Side-chain substitutions in a minibinder for a MobA/VirD2-like nuclease domain

The target was a MobA/VirD2-like nuclease domain-containing protein from Eubacteriales.

Target sequence: MAITKILNIQESEGRNPTTHLKNALEYIQNPDKTEECVLVGGINCLPDTAFEQMEETKNIFNKTGKRQGYHVIISFSPEEKVSAEQAIYVLEHFAKDVLGEDYEAVYAVHTDREHMHGHLIWNSVSMTTGKKYNSPKGNWKNHLQPIEIIWR

Starting binder sequence: MVSFKNFIKILIKRVEIYLKLIESGKASKNTEKETKEILEAQIKSFAKKTKNKKEKEILKIIFEELKKAKGKKKEWEKYLKLLKEVEKKI

Here is the predicted structure of the unmutated complex.
């Protein structure tokens, strides 16, 4: 498995700054891709209300603009024969290692294609500090590598 | 670290969101369990980190009172009222 994409979720132009975040959260939770949402989970929030909870955290700290969140995609090689449950385990442990207890997040496993993909979206604003997440280049590799060792 | 007042505001908003889920008929039987687990973890985490003795005492009270918010909307409304009273005192 490897991280295949890291996306910054930018503020939306025009109307509400959070529209791109809302759409991304809805996209990863698609029932058709997640075995009717069986493969969806939340960290510090319920998936169904995650957007509202993330928005309220931004409001409490008055940090509603600019970077709205982050979206990581983890690709699982078919050769590794990773089950959906194992992919969820990976996402949960990766999220805990990267985010600790500090951010609302939603994760999902998509099984609708030949390559299984894990998705993780988290709020740009920490609910425990009120600070924006700082994502230095290369940080993901250090957090994913220990999990890969356990699987291999 | 988040201020204690802002921490209580976060708890209030989470309970308000859960109450809306109940009112819309969208709360599942697992939704209450998950909501409680989230709230409990947040309360415990703040209690471990704060050095303020009065904050620890208040957190113990709101943790124990969370156990009573089960099964019914009105019990969750009572819990919300408690949190709002805490917010106003601090």
């Amino acid at each position: 498995m490897a991280i295949t994409k890291i996306l910054n979720i930018q503020e939306s132009e025009g109307r509400n700054p959070t529209t791109h975040l809302k759409n991304a959260l809805e996209y990863i939770q698609n029932p058709d891709k997640t075995e009717e949402c069986v493969l969806v989970g939340g960290i510090n929030c319920l998936p169904d209300t995650a957007f509202e909870q993330m928005e309220e955290t931004k409001n409490i700290f008055n940090k509603t603009g600019k970077r709205q969140g982050y979206h990581v995609i983890i690709s699982f090689s078919p050769e590794e024969k990773v089950s959906a449950e194992q992919a969820i385990y990976v996402l949960e442990h990766f999220a805990k290692d990267v985010l600790g207890e500090d951010y609302e997040a939603v994760y999902a496993v998509h099984t609708d294609r030949e390559h299984m993909h894990g998705h993780l979206i988290w709020n740009s604003v920490s609910m425990t500090t009120g600070k924006k997440y700082n994502s230095p280049k290369g940080n993901w590799k250090n957090h994913l590598q220990p999990i890969e060792i356990i699987w291999r | 670290m988040v201020s204690f007042k802002n921490f209580i505001k976060i708890l209030i908003k989470r309970v308000e969101i859960y109450l809306k889920l109940i009112e819309s008929g969208k709360a599942s039987k697992n939704t209450e369990k998950e909501t409680k687990e989230i709230l409990e973890a947040q309360i415990k985490s703040f209690a471990k980190k704060t050095k303020n003795k009065k904050e620890k005492e208040i957190l113990k009270i709101i943790f124990e009172e969370l156990k009573k918010a089960k099964g019914k909307k009105k019990e969750w409304e009572k819990y919300l009222k408690l949190l709002k009273e805490v917010e106003k005192k601090i």

All structures and binding outcomes described here came from computational prediction, and none was measured.

The first candidate, I10F with K20L, was predicted to weaken binding sharply relative to the starting design, which served as the reference. In the binder's first helix, Ile10 had nestled against the target's Ile60, Phe61 and Met127, while Lys20 formed a salt bridge with target Glu52. Leucine cannot make that bridge, and a rigid ring may have fitted the hydrophobic patch differently, but the model could not place this variant reliably.

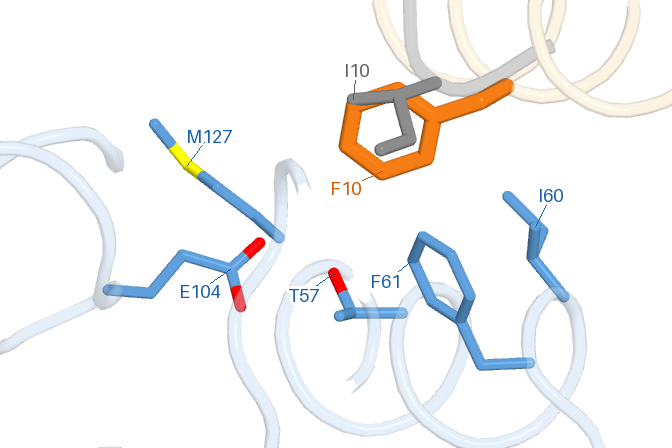
I10F near target Thr57, Ile60, Phe61, Glu104 and Met127, with the old side chain in gray, the new one in orange and target residues in blue. The close-ups each come from a single predicted structure, whose polar contacts are dashed; a bond that most other predictions lack is treated as absent in the text.

K13E with E34R was predicted to destabilize the complex severely. Binder Lys13 had lain against target Glu56, and Glu34, in the second helix, against target Leu46. No dependable binding arrangement emerged. Putting a negative charge beside Glu56 plausibly caused repulsion, though the charge reversal at position 34 could also have mattered.

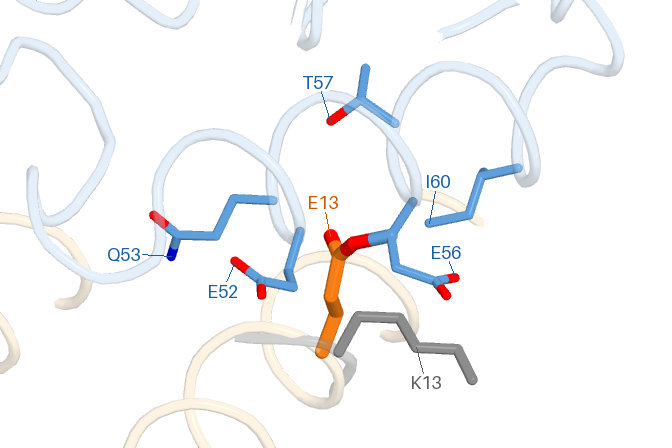
K13E beside target Glu52, Gln53, Glu56, Thr57 and Ile60.

Pairing K9Q with I38A was also predicted to weaken binding greatly, and left the binder's position uncertain. Its Lys9 had rested on target Ile60, and its Ile38, in the second helix, on the target loop at Asn44 and Cys45. Alanine was probably too short to cover that loop.

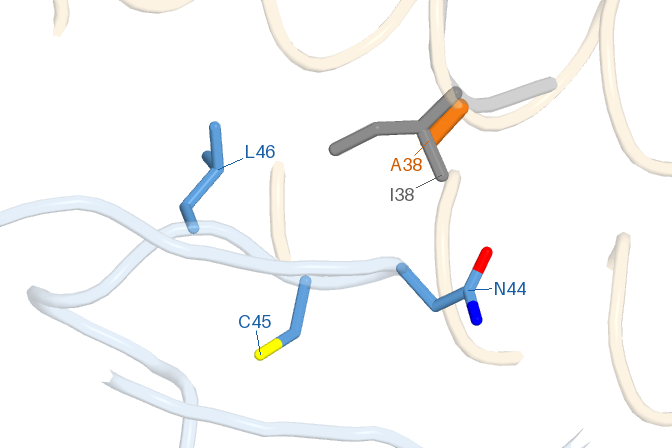
I38A, overlaid on the reference pose, with target Asn44, Cys45 and Leu46.

For Q42W with S45H, the prediction was a much less stable complex. In the second helix, Gln42 had grazed target Met127 and Ser45 had hydrogen-bonded to target Glu101. Two rings a turn apart may have crowded these target loops, although the variant gave no trustworthy structure to check.

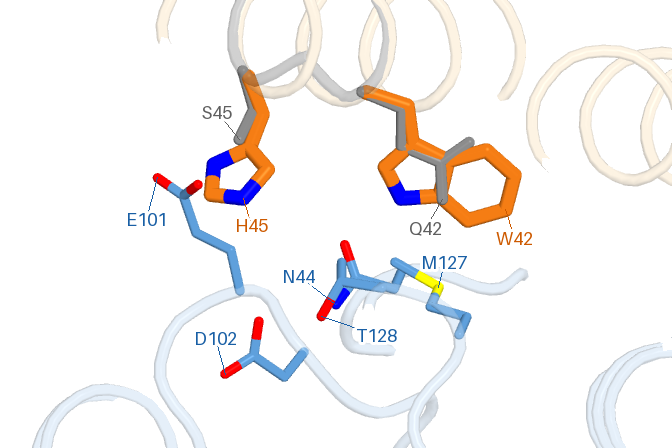
Q42W and S45H, overlaid on the reference pose, with target Asn44, Glu101, Asp102, Met127 and Thr128.

S3P with S45R was predicted to strengthen binding. Arg45 replaced the serine's hydrogen bond with a salt bridge to target Glu101 and also lay against that residue, a natural match for a long, positive side chain on an acidic loop. Neither serine nor proline at binder position 3 made lasting contact, but neighboring Val2 gained target Thr129, so the proline may have helped by shaping the N-terminal loop. This candidate became the reference.

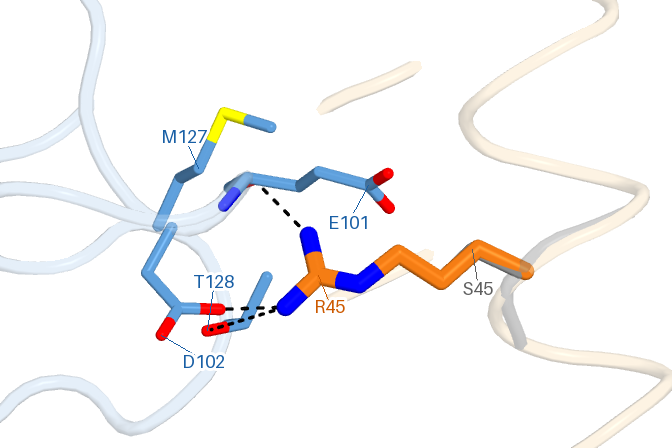
S45R with target Glu101, Asp102, Met127 and Thr128.

T31I with I38S was predicted to destabilize the complex. Binder Ile38 had covered target Asn44, Cys45 and Leu46, whereas serine only brushed Asn44 and Leu46. Ile31 offered little compensation, skimming target Leu46 as threonine had, along with Asp48. The binder also lost Val2's contact with Thr129 and Arg14's hydrogen bond to target Gln53.

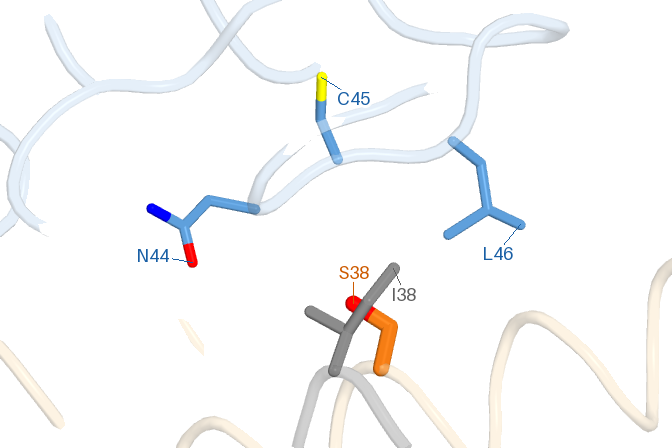
I38S with target Asn44, Cys45 and Leu46.

I17T with Q42E brought a large predicted weakening of binding. From the first helix, Ile17 had spanned target Thr49, Glu52 and Gln53, but the smaller threonine reached only Thr49. Glu42 kept the glutamine's contact with target Met127, yet added negative charge near an acidic part of the target. Either change could have been costly.

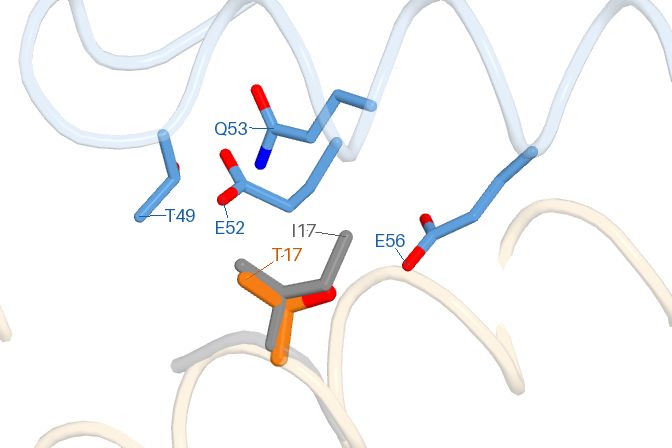
I17T with target Thr49, Glu52, Gln53 and Glu56.

K13V with Q42S left predicted binding essentially unchanged, and the reference stayed. Val13 touched target Glu56 as lysine had, suggesting that this position did not require a positive charge. Ser42 no longer reached target Met127, and binder Arg14 lost its bonds to target Gln53 and Glu104, with no evident net cost.

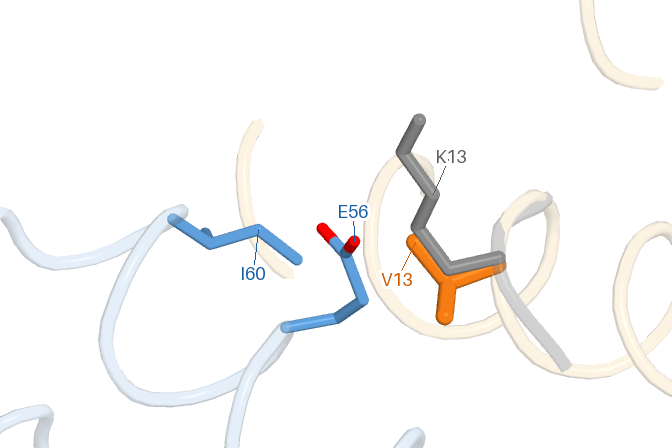
K13V with target Glu56 and Ile60.

Combining I38G with R45W was predicted to destabilize the complex drastically, and no credible docked structure resulted. Glycine removed the side chain that had covered target residues 44 to 46, and it tends to loosen helices. Tryptophan could not reproduce the arginine's salt bridge to target Glu101.

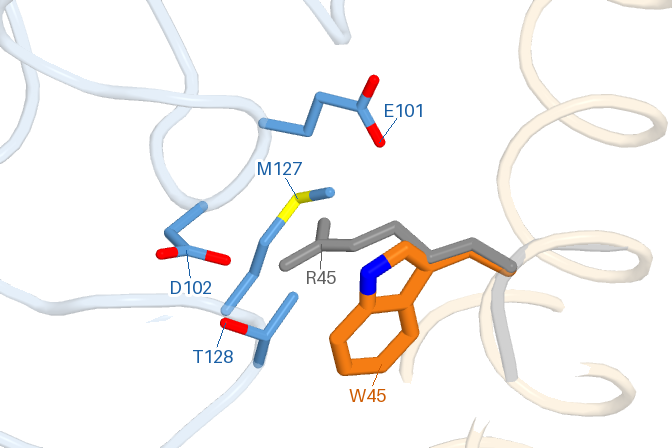
R45W, overlaid on the reference pose, with target Glu101, Asp102, Met127 and Thr128.

N6H with I38M was predicted to weaken binding. His6, in the first helix, kept the asparagine's contacts with target Ile60 and Phe61, and Met38 kept the isoleucine's with Asn44, Cys45 and Leu46. The losses appeared elsewhere, between binder Val2, Arg14 and Glu34 and target Thr129, Gln53 and Leu46, respectively. The new shapes may have nudged the binder slightly out of position.

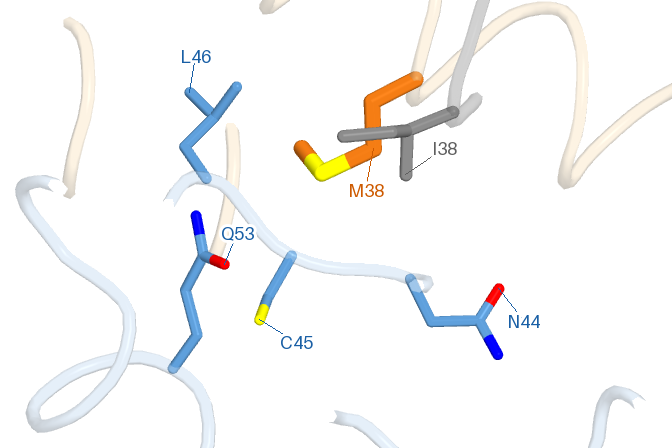
I38M with target Asn44, Cys45, Leu46 and Gln53.

The candidate carrying F7Q and R14K was predicted to stabilize the complex. In the first helix, Lys14 retained the arginine's hydrogen bond to the target's Asn44 backbone and its salt bridge with Glu104, and now leaned on Gln53 instead of hydrogen-bonding to it. Position 7 had no persistent target contact before or after. Binder Ile10 gained target Thr57, and binder Lys49 formed a salt bridge with target Asp102. Meanwhile, binder Val2 lost a backbone hydrogen bond to Thr128, Leu21 eased away from Thr49, and Ile38 from Leu46. The binder seemed to have settled differently, though neither substitution could be credited alone. This became the new reference.

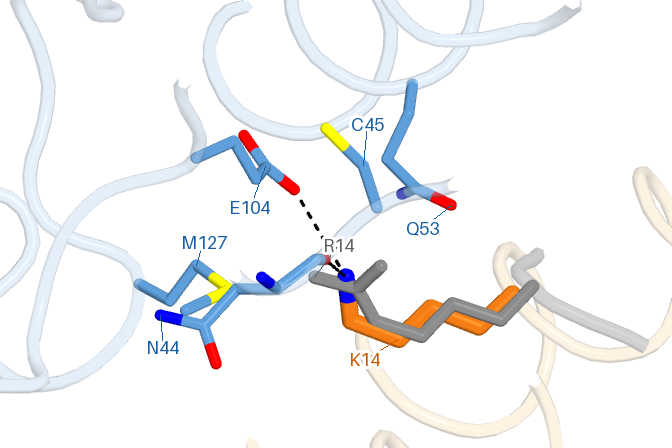
R14K with target Asn44, Cys45, Gln53, Glu104 and Met127.

With I10R and F46I, binding was predicted to weaken substantially. Arg10 kept target Ile60, gave up Thr57 and reached Met127, hydrogen-bonding to its backbone. That bond may not have repaid the cost of bringing a charge into a hydrophobic patch. In the second helix, Ile46 lost the phenylalanine's faint contact with target Met127 and Thr128. Other contacts shifted too, including binder Asn6 and Lys9 leaving target Phe61 and Ile60, respectively.

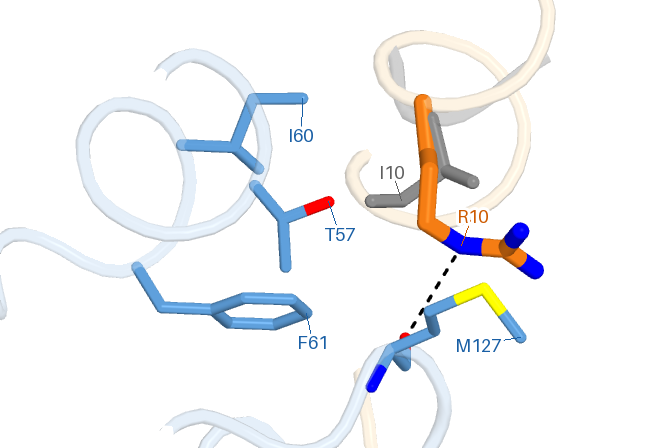
I10R with target Thr57, Ile60, Phe61 and Met127.

L21F with R45L made no appreciable difference to predicted stability and was not adopted. Leu45 lay against target Glu101 and Thr128 but lacked the arginine's salt bridge and hydrogen bonds to Glu101 and Asn44. Phe21, in the first helix, covered target Leu46, Asp48 and Thr49, an area leucine had hardly reached. That extra coverage may have offset the polar losses, which included binder Lys20's bridge to Glu52.

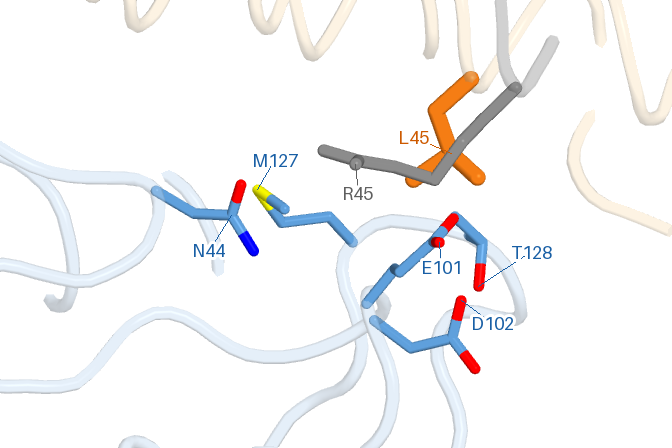
R45L with target Asn44, Glu101, Asp102, Met127 and Thr128.

I10W with Q42T was predicted to bind about as well as the reference, which was kept. Where isoleucine had touched target Thr57 and Ile60, Trp10 met Gln53, Ile60 and Met127 and hydrogen-bonded to Thr57 and Glu104. Thr42 preserved the contact with Met127. Binder Lys14, however, lost its bonds to Asn44 and Glu104, perhaps cancelling the gains. Bulk alone therefore seemed an unlikely explanation for the earlier I10F result.

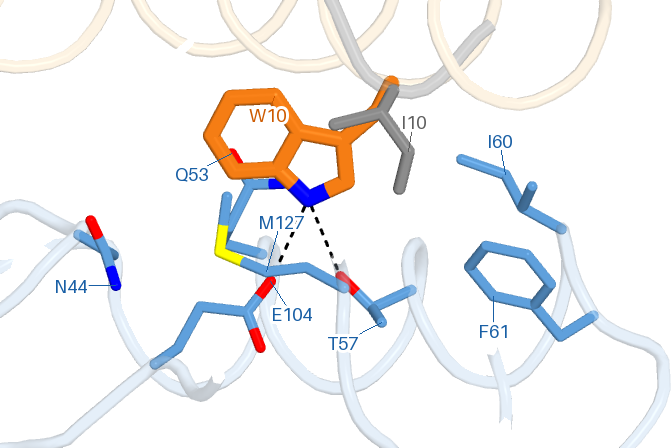
I10W with target Asn44, Gln53, Thr57, Ile60, Phe61, Glu104 and Met127.

V2L with I38Q was predicted to destabilize the complex. Leu2 kept target Phe61 and Thr129 but lost Thr128. Gln38 still touched target Asn44 and Cys45 and added a hydrogen bond to the Cys45 backbone. Yet the salt bridges from binder Lys14 to Glu104 and Lys49 to Asp102 both disappeared, which may have outweighed the new contacts.

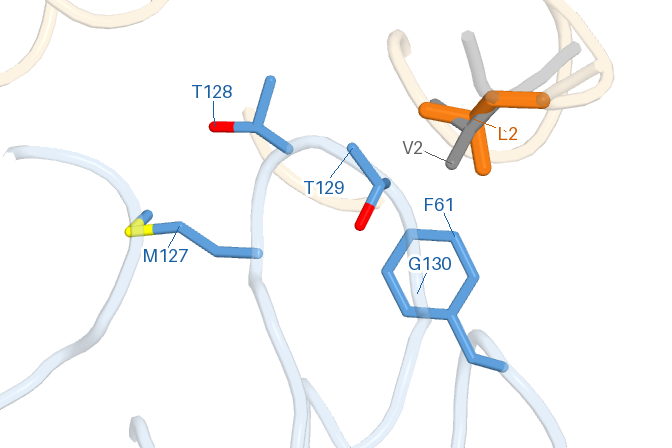
V2L with target Phe61, Met127, Thr128, Thr129 and Gly130.

N6D with K9N had little effect on predicted binding and was not carried forward. Binder Asp6 still touched target Ile60 and Phe61, and Asn9 still touched Ile60, while Lys14 lost contact with Gln53. Both substituted positions appeared to tolerate small polar side chains.

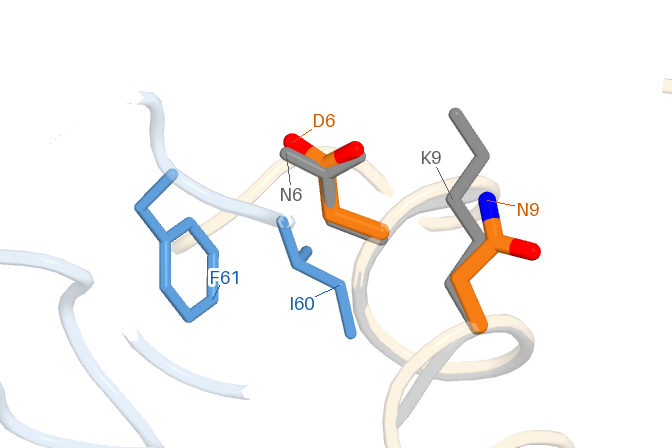
N6D and K9N with target Ile60 and Phe61.

The best design overall combined S3P, F7Q, R14K and S45R. It was predicted to bind far more strongly than the starting design, with a confidently modelled interface.

Final binder sequence: MVPFKNQIKILIKKVEIYLKLIESGKASKNTEKETKEILEAQIKRFAKKTKNKKEKEILKIIFEELKKAKGKKKEWEKYLKLLKEVEKKI

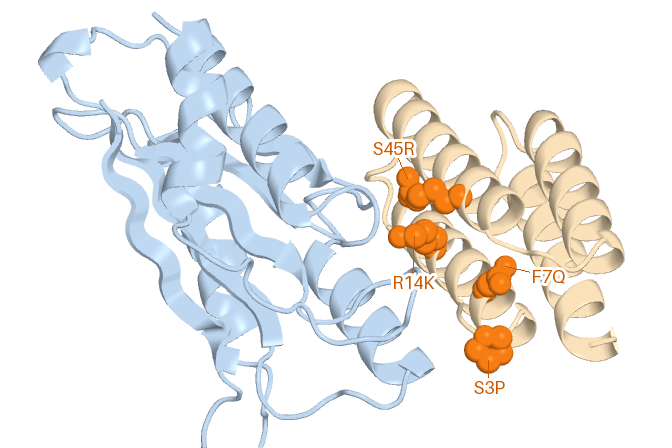
The final complex, with the target in pale blue, the binder in pale orange and side chains differing from the start as orange spheres.

Since every candidate changed two residues, the lessons for single positions remain inferences. The predictions favored a binder whose first helix laid Ile10 against target Thr57 and Ile60 and Ile17 across Thr49, Glu52 and Gln53, with Val2 tucked beside Phe61, Thr128 and Thr129. On the second helix they favored Ile38 over the target's Asn44 loop: every candidate replacing it, whether with a smaller, more flexible or polar residue, was predicted to bind more weakly.

Around those hydrophobic contacts, the predictions favored positive side chains facing target acids: Lys14 to Glu104, Lys20 to Glu52, Arg45 to Glu101 and Lys49 to Asp102. Individual bridges could be traded for other contacts, and binder positions 6, 9, 13 and 42 accepted some variation. The changes to avoid, judging by these predictions, were arginine at 10, glutamate at 13 or 42, a smaller polar residue at 17, and aromatic rings at 45.